The target was a CoA-binding protein from Acidobacteriota, represented by a 137-residue sequence that may be just one domain of it.

Target sequence: MFGPVSDGMRLFHSKSSVAVVGYSENPDRVVGKITSFLIEEGNRVTGINPKHNGAPEAKIPVKQKLADLEEAVDIIQVFRNSTALPDLAKEILSLPWRPKMVWCQQGVFHFQFQELLEREGIPVVMDACPYALRSYL

The site combined helix and loop surfaces. The starting design, a 93-residue minibinder, lay across it with two helices.

Starting binder sequence: MSEELREVREIREGIERDLDEFEREFREFRHRNTRRLERLEEAARRSGSRAVAEAAEAYAAALQEARRLYNETPNKFLDVAVRLTDAERELRR

Computed backbone of the complex, before any changes:
């Protein structure tokens, strides 16, 4: 069995809680399409967008940062530029809770990111699309 | 249980084993080179040397490129595994 990919797809098919880092309201963009897919699978999705000003503007809850979440999520789904990943790792590791895993979208990867999180017991998938893998499992 | 179903499943399972081995080997490469990069970055910070800092930046860039190139092969074979999973479902009907 191919490690964290299988575990992540099981979670996405199990009505998990998901925080989408790099969230955008545009469903035609990749993050929008993947967010719609995750919702259609029955997951509870919260968007993370630092420019969120508190006004309702989305079909799902939106918070400015991960620390603003009221409870732990099962999966952190990442749609950030790869150069932001080292700082994101620090942000994740500063939380009072741990996700079951972190999933970086296709095109999103950083050589050290996986090592930084796995040292702390957080599984990571990099450079993968859960929609493309939707029939796996 | 058709002979074709058993054969497709066997091939998919072989691909998954090879992907696991590929990941294990890259994990070892990642561990070694992450530690080396950390040491070089620390040396740059402590010394204030521009040359050491520039070498650390080049090393980090090379490792990022190695990660990018590494991703391409497992991703292509994972797509094959997905297609074989779909084929197995079809053959069970």
């Amino acid at each position: 069995m191919f490690g964290p990919v299988s575990d992540g797809m099981r979670l996405f098919h199990s009505k998990s809680s998901v925080a989408v880092v790099g969230y955008s309201e545009n469903p035609d963009r990749v993050v929008g399409k993947i967010t719609s897919f995750l919702i259609e699978e029955g997951n509870r999705v919260t968007g993370i967008n630092p420019k969120h000003n508190g006004a309702p503007e989305a079909k799902i809850p939106v918070k400015q940062k991960l620390a603003d979440l009221e409870e732990a999520v099962d999966i952190i789904q990442v749609f950030r530029n790869s150069t932001a990943l080292p700082d994101l790792a620090k942000e994740i590791l500063s939380l009072p809770w741990r996700p079951k895993m972190v999933w970086c979208q296709q095109g999103v990867f950083h050589f050290q990111f996986q090592e930084l999180l796995e040292r702390e017991g957080i599984p990571v998938v990099m450079d993968a699309c859960p929609y493309a893998l939707r029939s796996y499992l | 249980m058709s002979e074709e179903l058993r054969e497709v499943r066997e091939i998919r399972e072989g691909i998954e084993r090879d992907l696991d081995e590929f990941e294990r080997e890259f994990r070892e490469f990642r561990h070694r080179n992450t530690r080396r990069l950390e040491r070089l970055e620390e040396a740059a910070r402590r010394s204030g040397s521009r040359a050491v800092a520039e070498a650390a930046e080049a090393y980090a860039a090379a490792l990022q490129e190695a990660r990018r190139l590494y991703n391409e092969t497992p991703n292509k074979f994972l797509d094959v595994a997905v297609r074989l999973t779909d084929a197995e479902r079809e053959l069970r009907r």

At one end of the site, the target's Phe109 and Phe111 sat beside a polar helical face bearing Gln114, Glu115, Glu118 and Arg119. At the other, its N-terminal Met1 and Phe2 joined the C-terminal stretch from Leu133 to Leu137. All structures and binding effects described here were computed, not measured. Each mutant was built on the incumbent, the best design up to that point, and compared with it.

## Mutant 1: N71S

The binder's Asn71, on helix 2, packed against the target's Asp127 and hydrogen-bonded to it. The N71S mutant's predicted affinity for the target was roughly maintained, and the starting design remained the incumbent. The shorter serine only grazed Asp127, and the binder's Arg67 lost its hydrogen bond to the target's Gln114, which suggested that neither bond was essential.

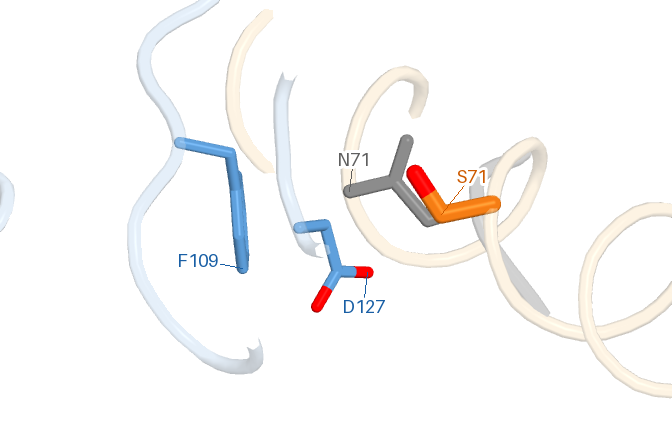
N71S near the target's Phe109 and Asp127, with the old side chain gray, the new one orange and target residues blue, as in all the close-ups. In every panel, a dashed line is a polar contact in that particular model; the discussion ignores those that don't recur across predictions.

## Mutant 2: D20F and E41P

On binder helix 1, Asp20 rested against the target's Met1, while Glu41 hardly reached its Gln112. With D20F and E41P, predicted binding went down steeply, and the pair was discarded. No reliable binding arrangement emerged. Proline may have disrupted the helix, or phenylalanine crowded the target's N-terminus, but the effects could not be separated.

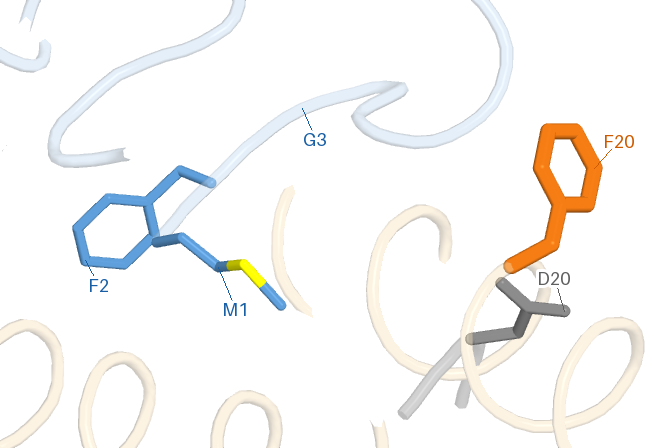
D20F beside the target's Met1, Phe2 and Gly3.

## Mutant 3: L37S, R68W and N75D

The binder's Leu37 brushed the target's Gln112, Arg68 lay against its Phe109, and Asn75 hydrogen-bonded to its Asp127, backbone included. Were these three mutations adopted, the model predicted, the target would be held far more weakly, so they were dropped. The complex could not be modelled with confidence. Placing aspartate next to Asp127 plausibly caused repulsion, though either other mutation could have contributed.

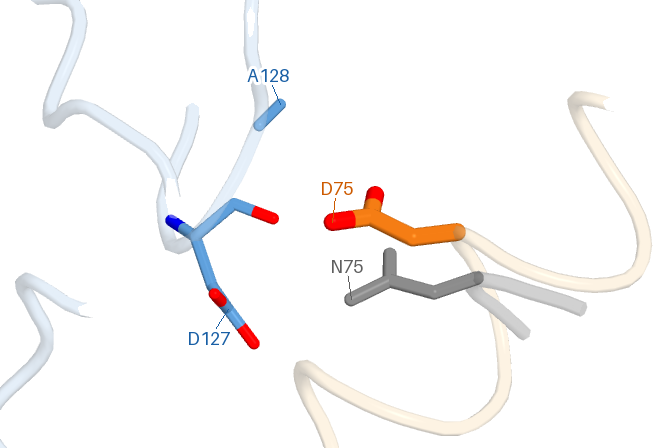
N75D, laid onto the earlier design's pose, with the target's Asp127 and Ala128.

## Mutant 4: L19I, E41M and V82A

The binder's Leu19 contacted the target's Phe2, Glu41 grazed its Gln112, and Val82 sat against its Leu133 and Tyr136. Against the target, this mutant was predicted to perform far worse than the incumbent and was set aside. Its placement was uncertain. L19I reshaped one hydrophobic contact and V82A shrank another, which together may have loosened this end of the interface.

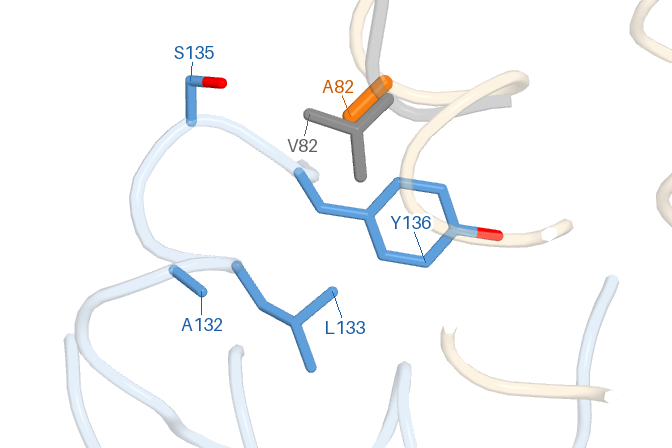
V82A, overlaid on the earlier design's pose, with the target's Ala132, Leu133, Ser135 and Tyr136.

## Mutant 5: E38V, L63V and R89S

The binder's Glu38 formed a salt bridge with the target's Arg119, Leu63 packed against its Phe111, and Arg89 hydrogen-bonded to the backbone of its Ser135 and Leu137. Once these mutations were introduced, the modelled interaction weakened greatly, and they were rejected. No dependable pose was found. Each substitution shortened a contacting side chain, so the loss could have been cumulative.

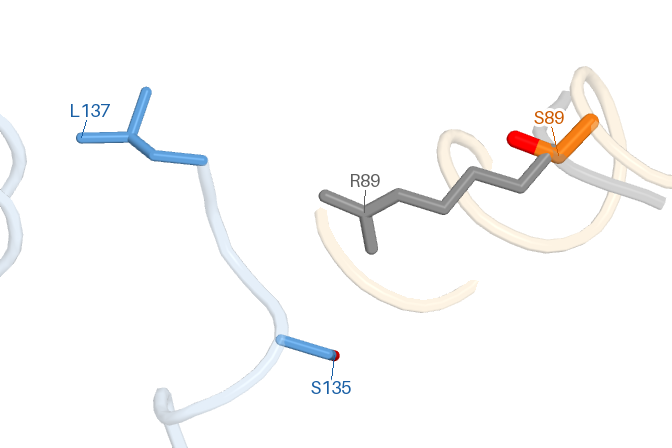
R89S, laid onto the earlier design's pose, with the target's Ser135 and Leu137.

## Mutant 6: Q64V

The binder's Gln64 leaned on the target's Phe109 and hydrogen-bonded to the backbone at Phe109 and Phe111. Q64V rendered the binder far less potent in predicted binding and was not kept. The model could no longer place it confidently. Glutamine's amide both donates and accepts hydrogen bonds, whereas valine's side chain does neither, so the mutation probably removed an anchor on this loop.

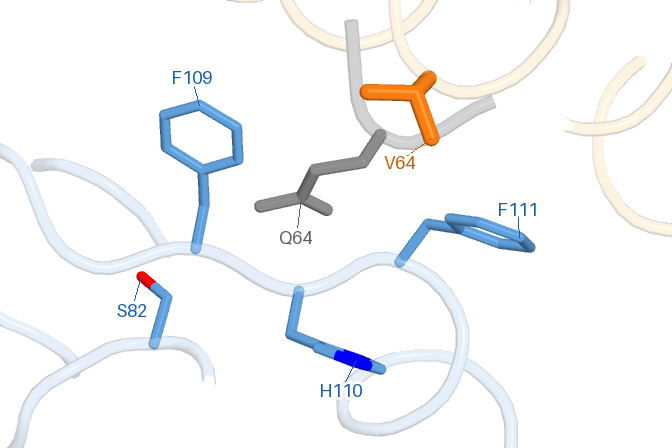
Q64V with the target's Ser82, Phe109, His110 and Phe111.

## Mutant 7: L63A

The binder's Leu63 was among several side chains gathered around the target's Phe111. The L63A mutant's predicted affinity decreased sharply, leaving the incumbent in place. There was no trustworthy pose to inspect, but a lone methyl group probably left a gap beside the aromatic ring, and perhaps between the binder's helices too.

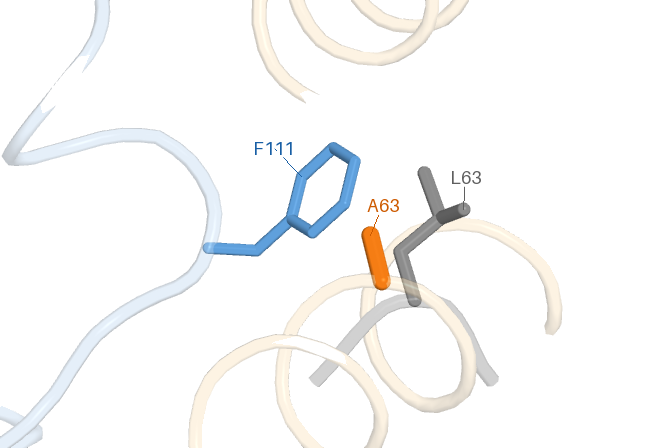
L63A, overlaid on the earlier design's pose, beside the target's Phe111.

## Mutant 8: E16D

The binder's Glu16, on helix 1, hydrogen-bonded to the target's Tyr136. With E16D, predicted binding went up, and this mutant became the incumbent. Asp16 kept that bond while also packing against the target's Met1 and bonding to its backbone. The shorter side chain apparently positioned the same charge to link both target termini. Elsewhere, the binder's Ala81 met Tyr136, and its Glu23 gained a hydrogen bond to the target's Gln114 but approached the like-charged Glu118.

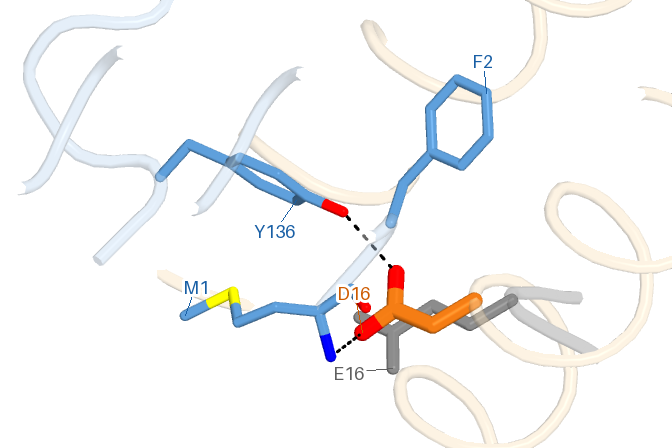
E16D with the target's Met1, Phe2 and Tyr136.

## Mutant 9: T34S

The binder's Thr34 rested on the target's Glu115. Should T34S be adopted, the target was expected to be held more weakly, so threonine stayed. Ser34 reached further partners, touching the target's Phe111 and hydrogen-bonding to its Gln112 and Arg119. However, the binder lost the Asp16 bond to Met1, the Glu23 bond to Gln114 and the Phe26 contact with Phe111. The local gains may have come with a shift of helix 1 that cost more elsewhere.

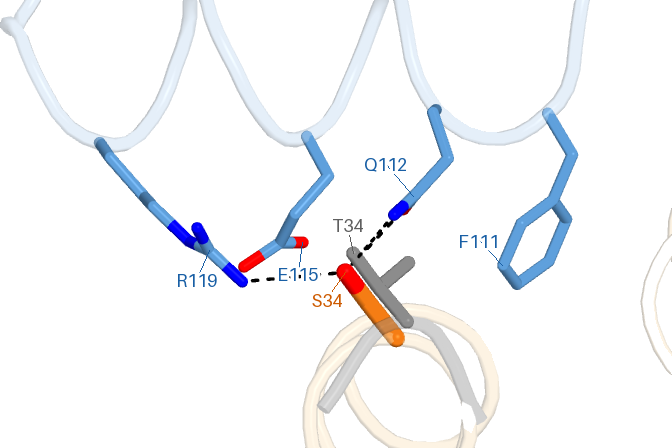
T34S among the target's Phe111, Gln112, Glu115 and Arg119.

## Mutant 10: E23D and T85I

The binder's Glu23 touched the target's Phe2 and bonded to its Gln114 but lay near its Glu118, while Thr85 contacted its Tyr136. The double mutant was predicted to outperform the incumbent and replaced it. Asp23 retained only the Phe2 contact, and Ile85 covered Ser135 as well as Tyr136, although the binder's Arg89 stopped packing on Ser135. Relief of charge repulsion or added nonpolar contact could have explained the gain.

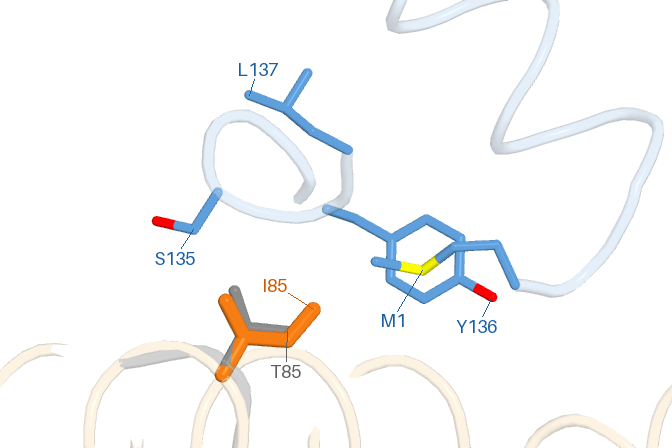
T85I with the target's Met1, Ser135, Tyr136 and Leu137.

## Mutant 11: F26Y

The binder's Phe26 packed against the target's Phe111. Once F26Y was introduced, the predicted interaction strengthened, and the mutation was carried forward. Tyr26 itself only skimmed Phe111 and Gln114. The binder's Phe29, Asn33 and Arg67 left Phe111, while its Leu37 arrived there. Binder Gln64 gained contact with the target's His110, and binder Arg35 drew near the like-charged Arg119. These contacts did not clearly explain the improvement.

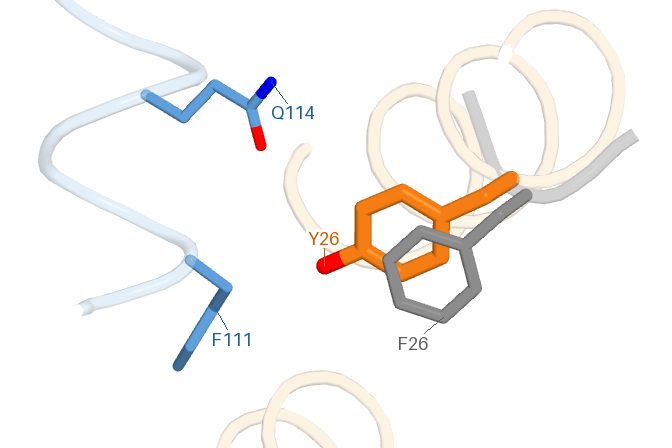
F26Y beside the target's Phe111 and Gln114.

## Mutant 12: T34S, D79S and R89K

The binder's Thr34 lay on the target's Glu115, Asp79 had no consistent partner, and Arg89 bonded to the backbone of the target's Ser135. Together, the mutations rendered the binder much less potent in modelled binding and were discarded. Ser34 still touched Glu115 and Ser79 remained unengaged, but Lys89 merely brushed Ser135 and Leu137. The binder's Arg67 regained Phe111, while its Asp16 again lost the bond to Met1. T34S had already been unfavorable alone, and losing arginine's backbone bond may have added to the cost.

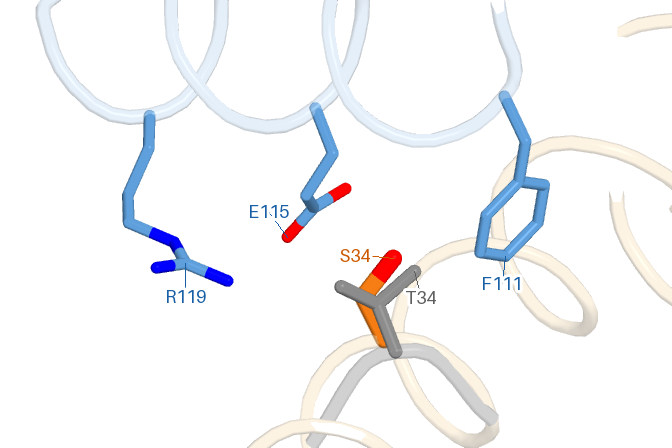
T34S with the target's Phe111, Glu115 and Arg119.

## Mutant 13: D20N, R67L and P74M

By now the binder's Asp20 touched the target's Phe2 and bonded to its Gly3 backbone. Binder Arg67 lay against the target's Phe109 and Met126 and bonded to Gln114, while Pro74 hardly met Phe2. The triple mutant's predicted affinity increased, making it the incumbent.

Asn20 added a bond to the Met1 backbone, Leu67 packed against both Phe109 and Phe111, and Met74 remained peripheral. The binder's Tyr26 settled against Phe109 and Gln114, hydrogen-bonding to the latter, while its Asn71 left Asp127 and its Gln64 left His110. An amide able to donate to backbone, a leucine suited to aromatic neighbors and a helix relieved of proline were all plausible contributors.

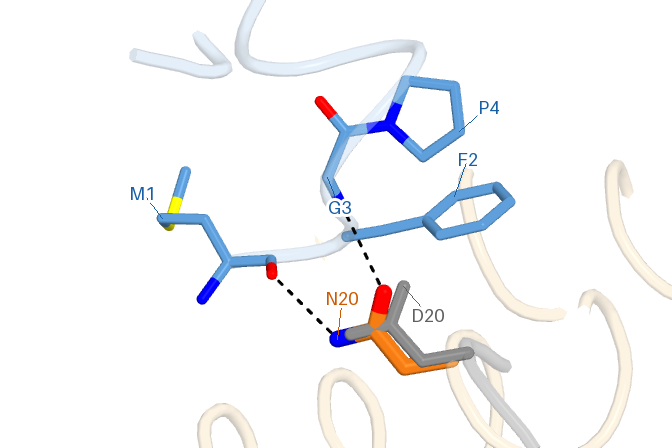
D20N alongside the target's Met1, Phe2, Gly3 and Pro4.

## Mutant 14: L37E

The binder's Leu37 now packed against the target's Phe111. With L37E, predicted binding went down, and leucine was retained. Glu37 found no steady partner, probably because a carboxylate was a poor match for an aromatic face. Contacts shifted along helix 1: the binder's Asp16 stopped packing on Met1, its Asn20 lost the bond there, and its Tyr26 moved from Phe109 to Phe111.

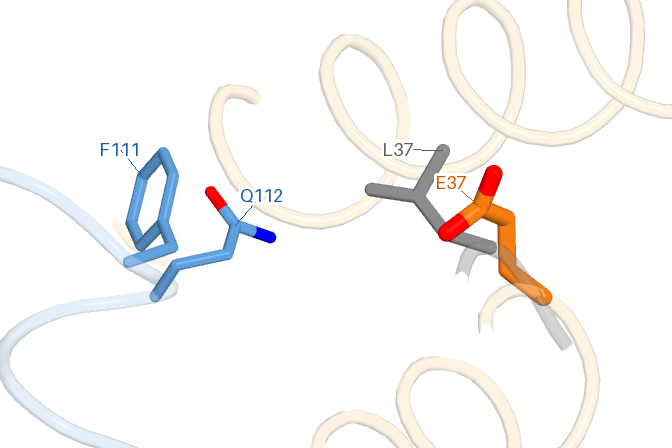
L37E near the target's Phe111 and Gln112.

## Mutant 15: L78E

The binder's Leu78 nestled among the target's Phe2, Val5, Leu133 and Tyr136. Were L78E adopted, the target was predicted to be held more weakly, so it was declined. Glu78 touched only Met1 and Phe2, and the binder lost its Asp16 bond to Tyr136 and its Asn20 bond to Met1. Burying a charge is costly, which likely kept glutamate out of this hydrophobic cluster.

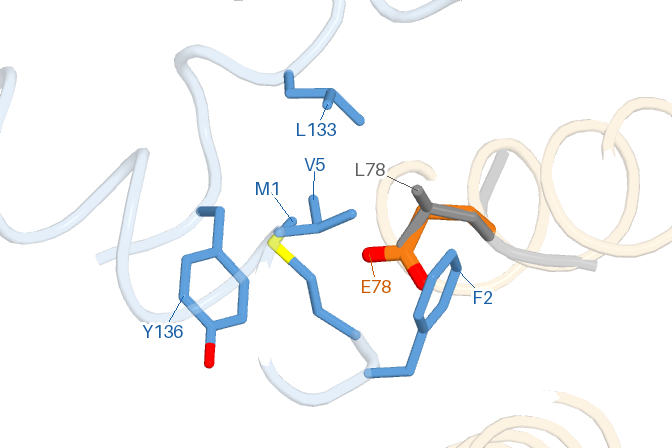
L78E with the target's Met1, Phe2, Val5, Leu133 and Tyr136.

## Mutant 16: I85S

The binder's Ile85 contacted the target's Met1, Ser135 and Tyr136. Against the target, the I85S mutant was predicted to perform about on par with the incumbent, which stayed. Ser85 kept only Tyr136, and other contacts reshuffled, with the binder's Arg12 reaching Tyr136 and its Leu78 trading Phe2 for Met1. Bulk at position 85 seemed dispensable, a further reason not to credit T85I alone for the earlier gain.

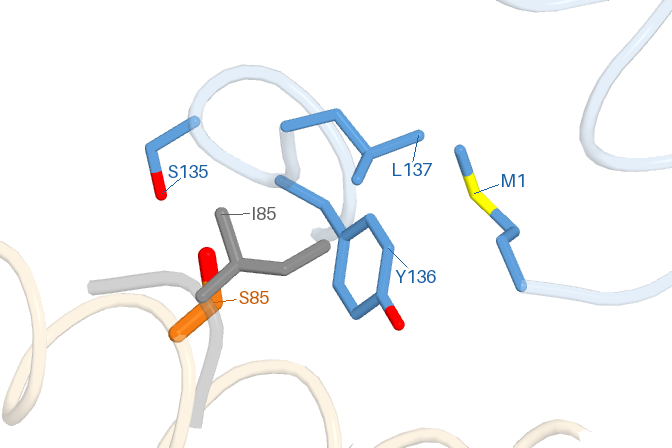
I85S with the target's Met1, Ser135, Tyr136 and Leu137.

## Mutant 17: L67G

The binder's Leu67 spanned the target's Phe109 and Phe111. Once L67G was introduced, the computed interaction weakened, and the mutation was dropped. Glycine scarcely reached either ring, and the binder's Tyr26 shifted to Phe111, abandoning Phe109 and Gln114. Lost packing and glycine's poor helix propensity probably both mattered.

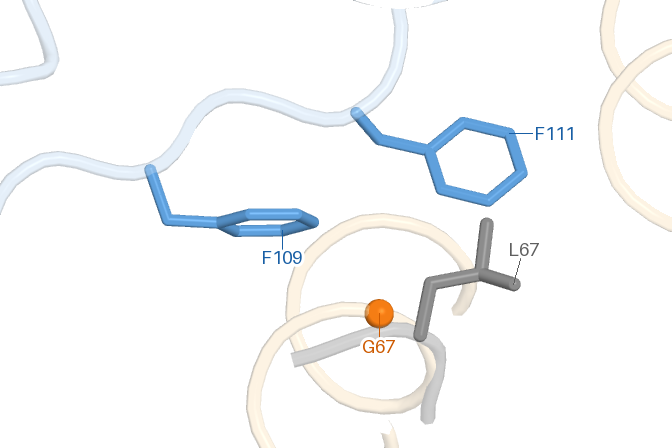
L67G beside the target's Phe109 and Phe111.

## Mutant 18: L63V and L67V

The binder's Leu63 met the target's Phe111, and Leu67 met both Phe109 and Phe111. The pair rendered the binder less potent in predicted binding and was not adopted. The valines kept the same partners, but the binder's Tyr26 and Asn71 lost Phe109. Valine is shorter than leucine and less favorable in helices, so the fit may have suffered at either position.

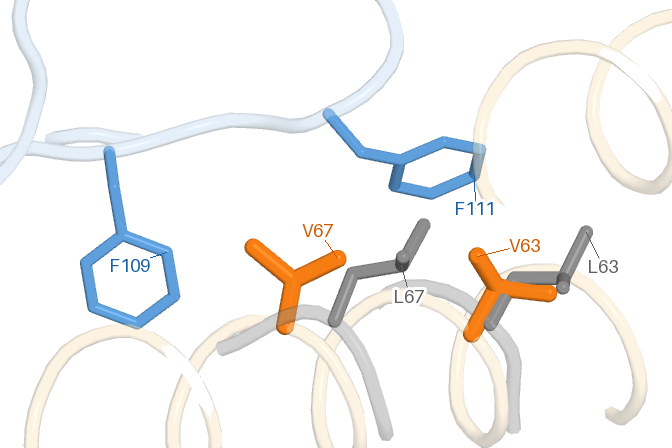
L63V and L67V with the target's Phe109 and Phe111.

## Mutant 19: R30Y and Q64E

The binder's Arg30 lay along the target's Phe111, Gln114 and Glu115, hydrogen-bonding to Gln114 and forming salt bridges with Glu115 and Glu118. Binder Gln64 packed against Phe109 and Phe111 and bonded to their backbone. This mutant's predicted affinity decreased greatly, and the incumbent stood. No convincing complex was obtained. Tyrosine could not supply the salt bridges, and glutamate lacked the amide's hydrogen-bond donor, so either could have been responsible.

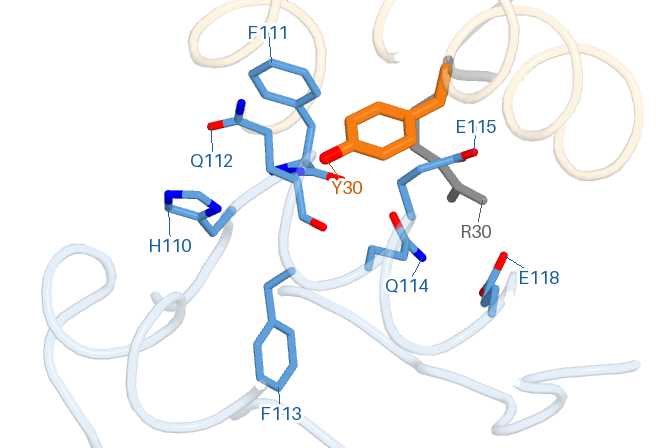
R30Y, laid onto the earlier design's pose, with the target's His110 through Glu115 and Glu118.

## The final design and what the predictions favored

The best design overall was mutant 13, carrying E16D, D20N, E23D, F26Y, R67L, P74M and T85I. Its interface was modelled confidently, and its predicted binding was far better than that of the starting design.

Final binder sequence: MSEELREVREIREGIDRDLNEFDREYREFRHRNTRRLERLEEAARRSGSRAVAEAAEAYAAALQEALRLYNETMNKFLDVAVRLIDAERELRR

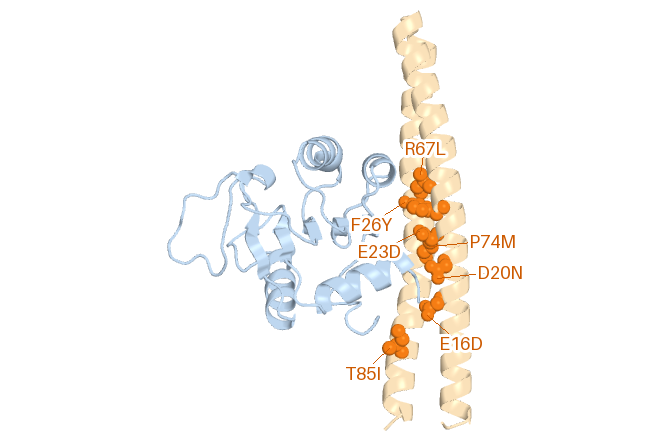
The final complex, with the target pale blue, the binder pale orange and side chains that differ from the start as orange spheres.

Around the target's Phe109 and Phe111, the predictions favored leucines at binder positions 37, 63 and 67, tyrosine at 26, and glutamine at 64 to bond with the loop backbone. At the target's termini, they favored a hydrophobic Leu78, with Asp16 linking Met1 and Tyr136. Binder positions 71 and 85 tolerated serine.

Other preferences were less certain because they rested on combined mutations. These included Asn20 and Arg89 for backbone hydrogen bonds, Leu19 and Val82 for nonpolar packing, Asn75 beside the target's Asp127, and the shorter Asp23. They also included complementary charges, with binder Arg30 facing the target's Glu115 and Glu118, and binder Glu38 facing its Arg119.

The predictions disfavored acidic residues at binder positions 37 and 78, very small residues at 63 and 67, valine at 64 and serine in place of Thr34. Overall, they favored well-filled hydrophobic patches at both ends of the site, bordered by polar side chains that could reach the target's backbone.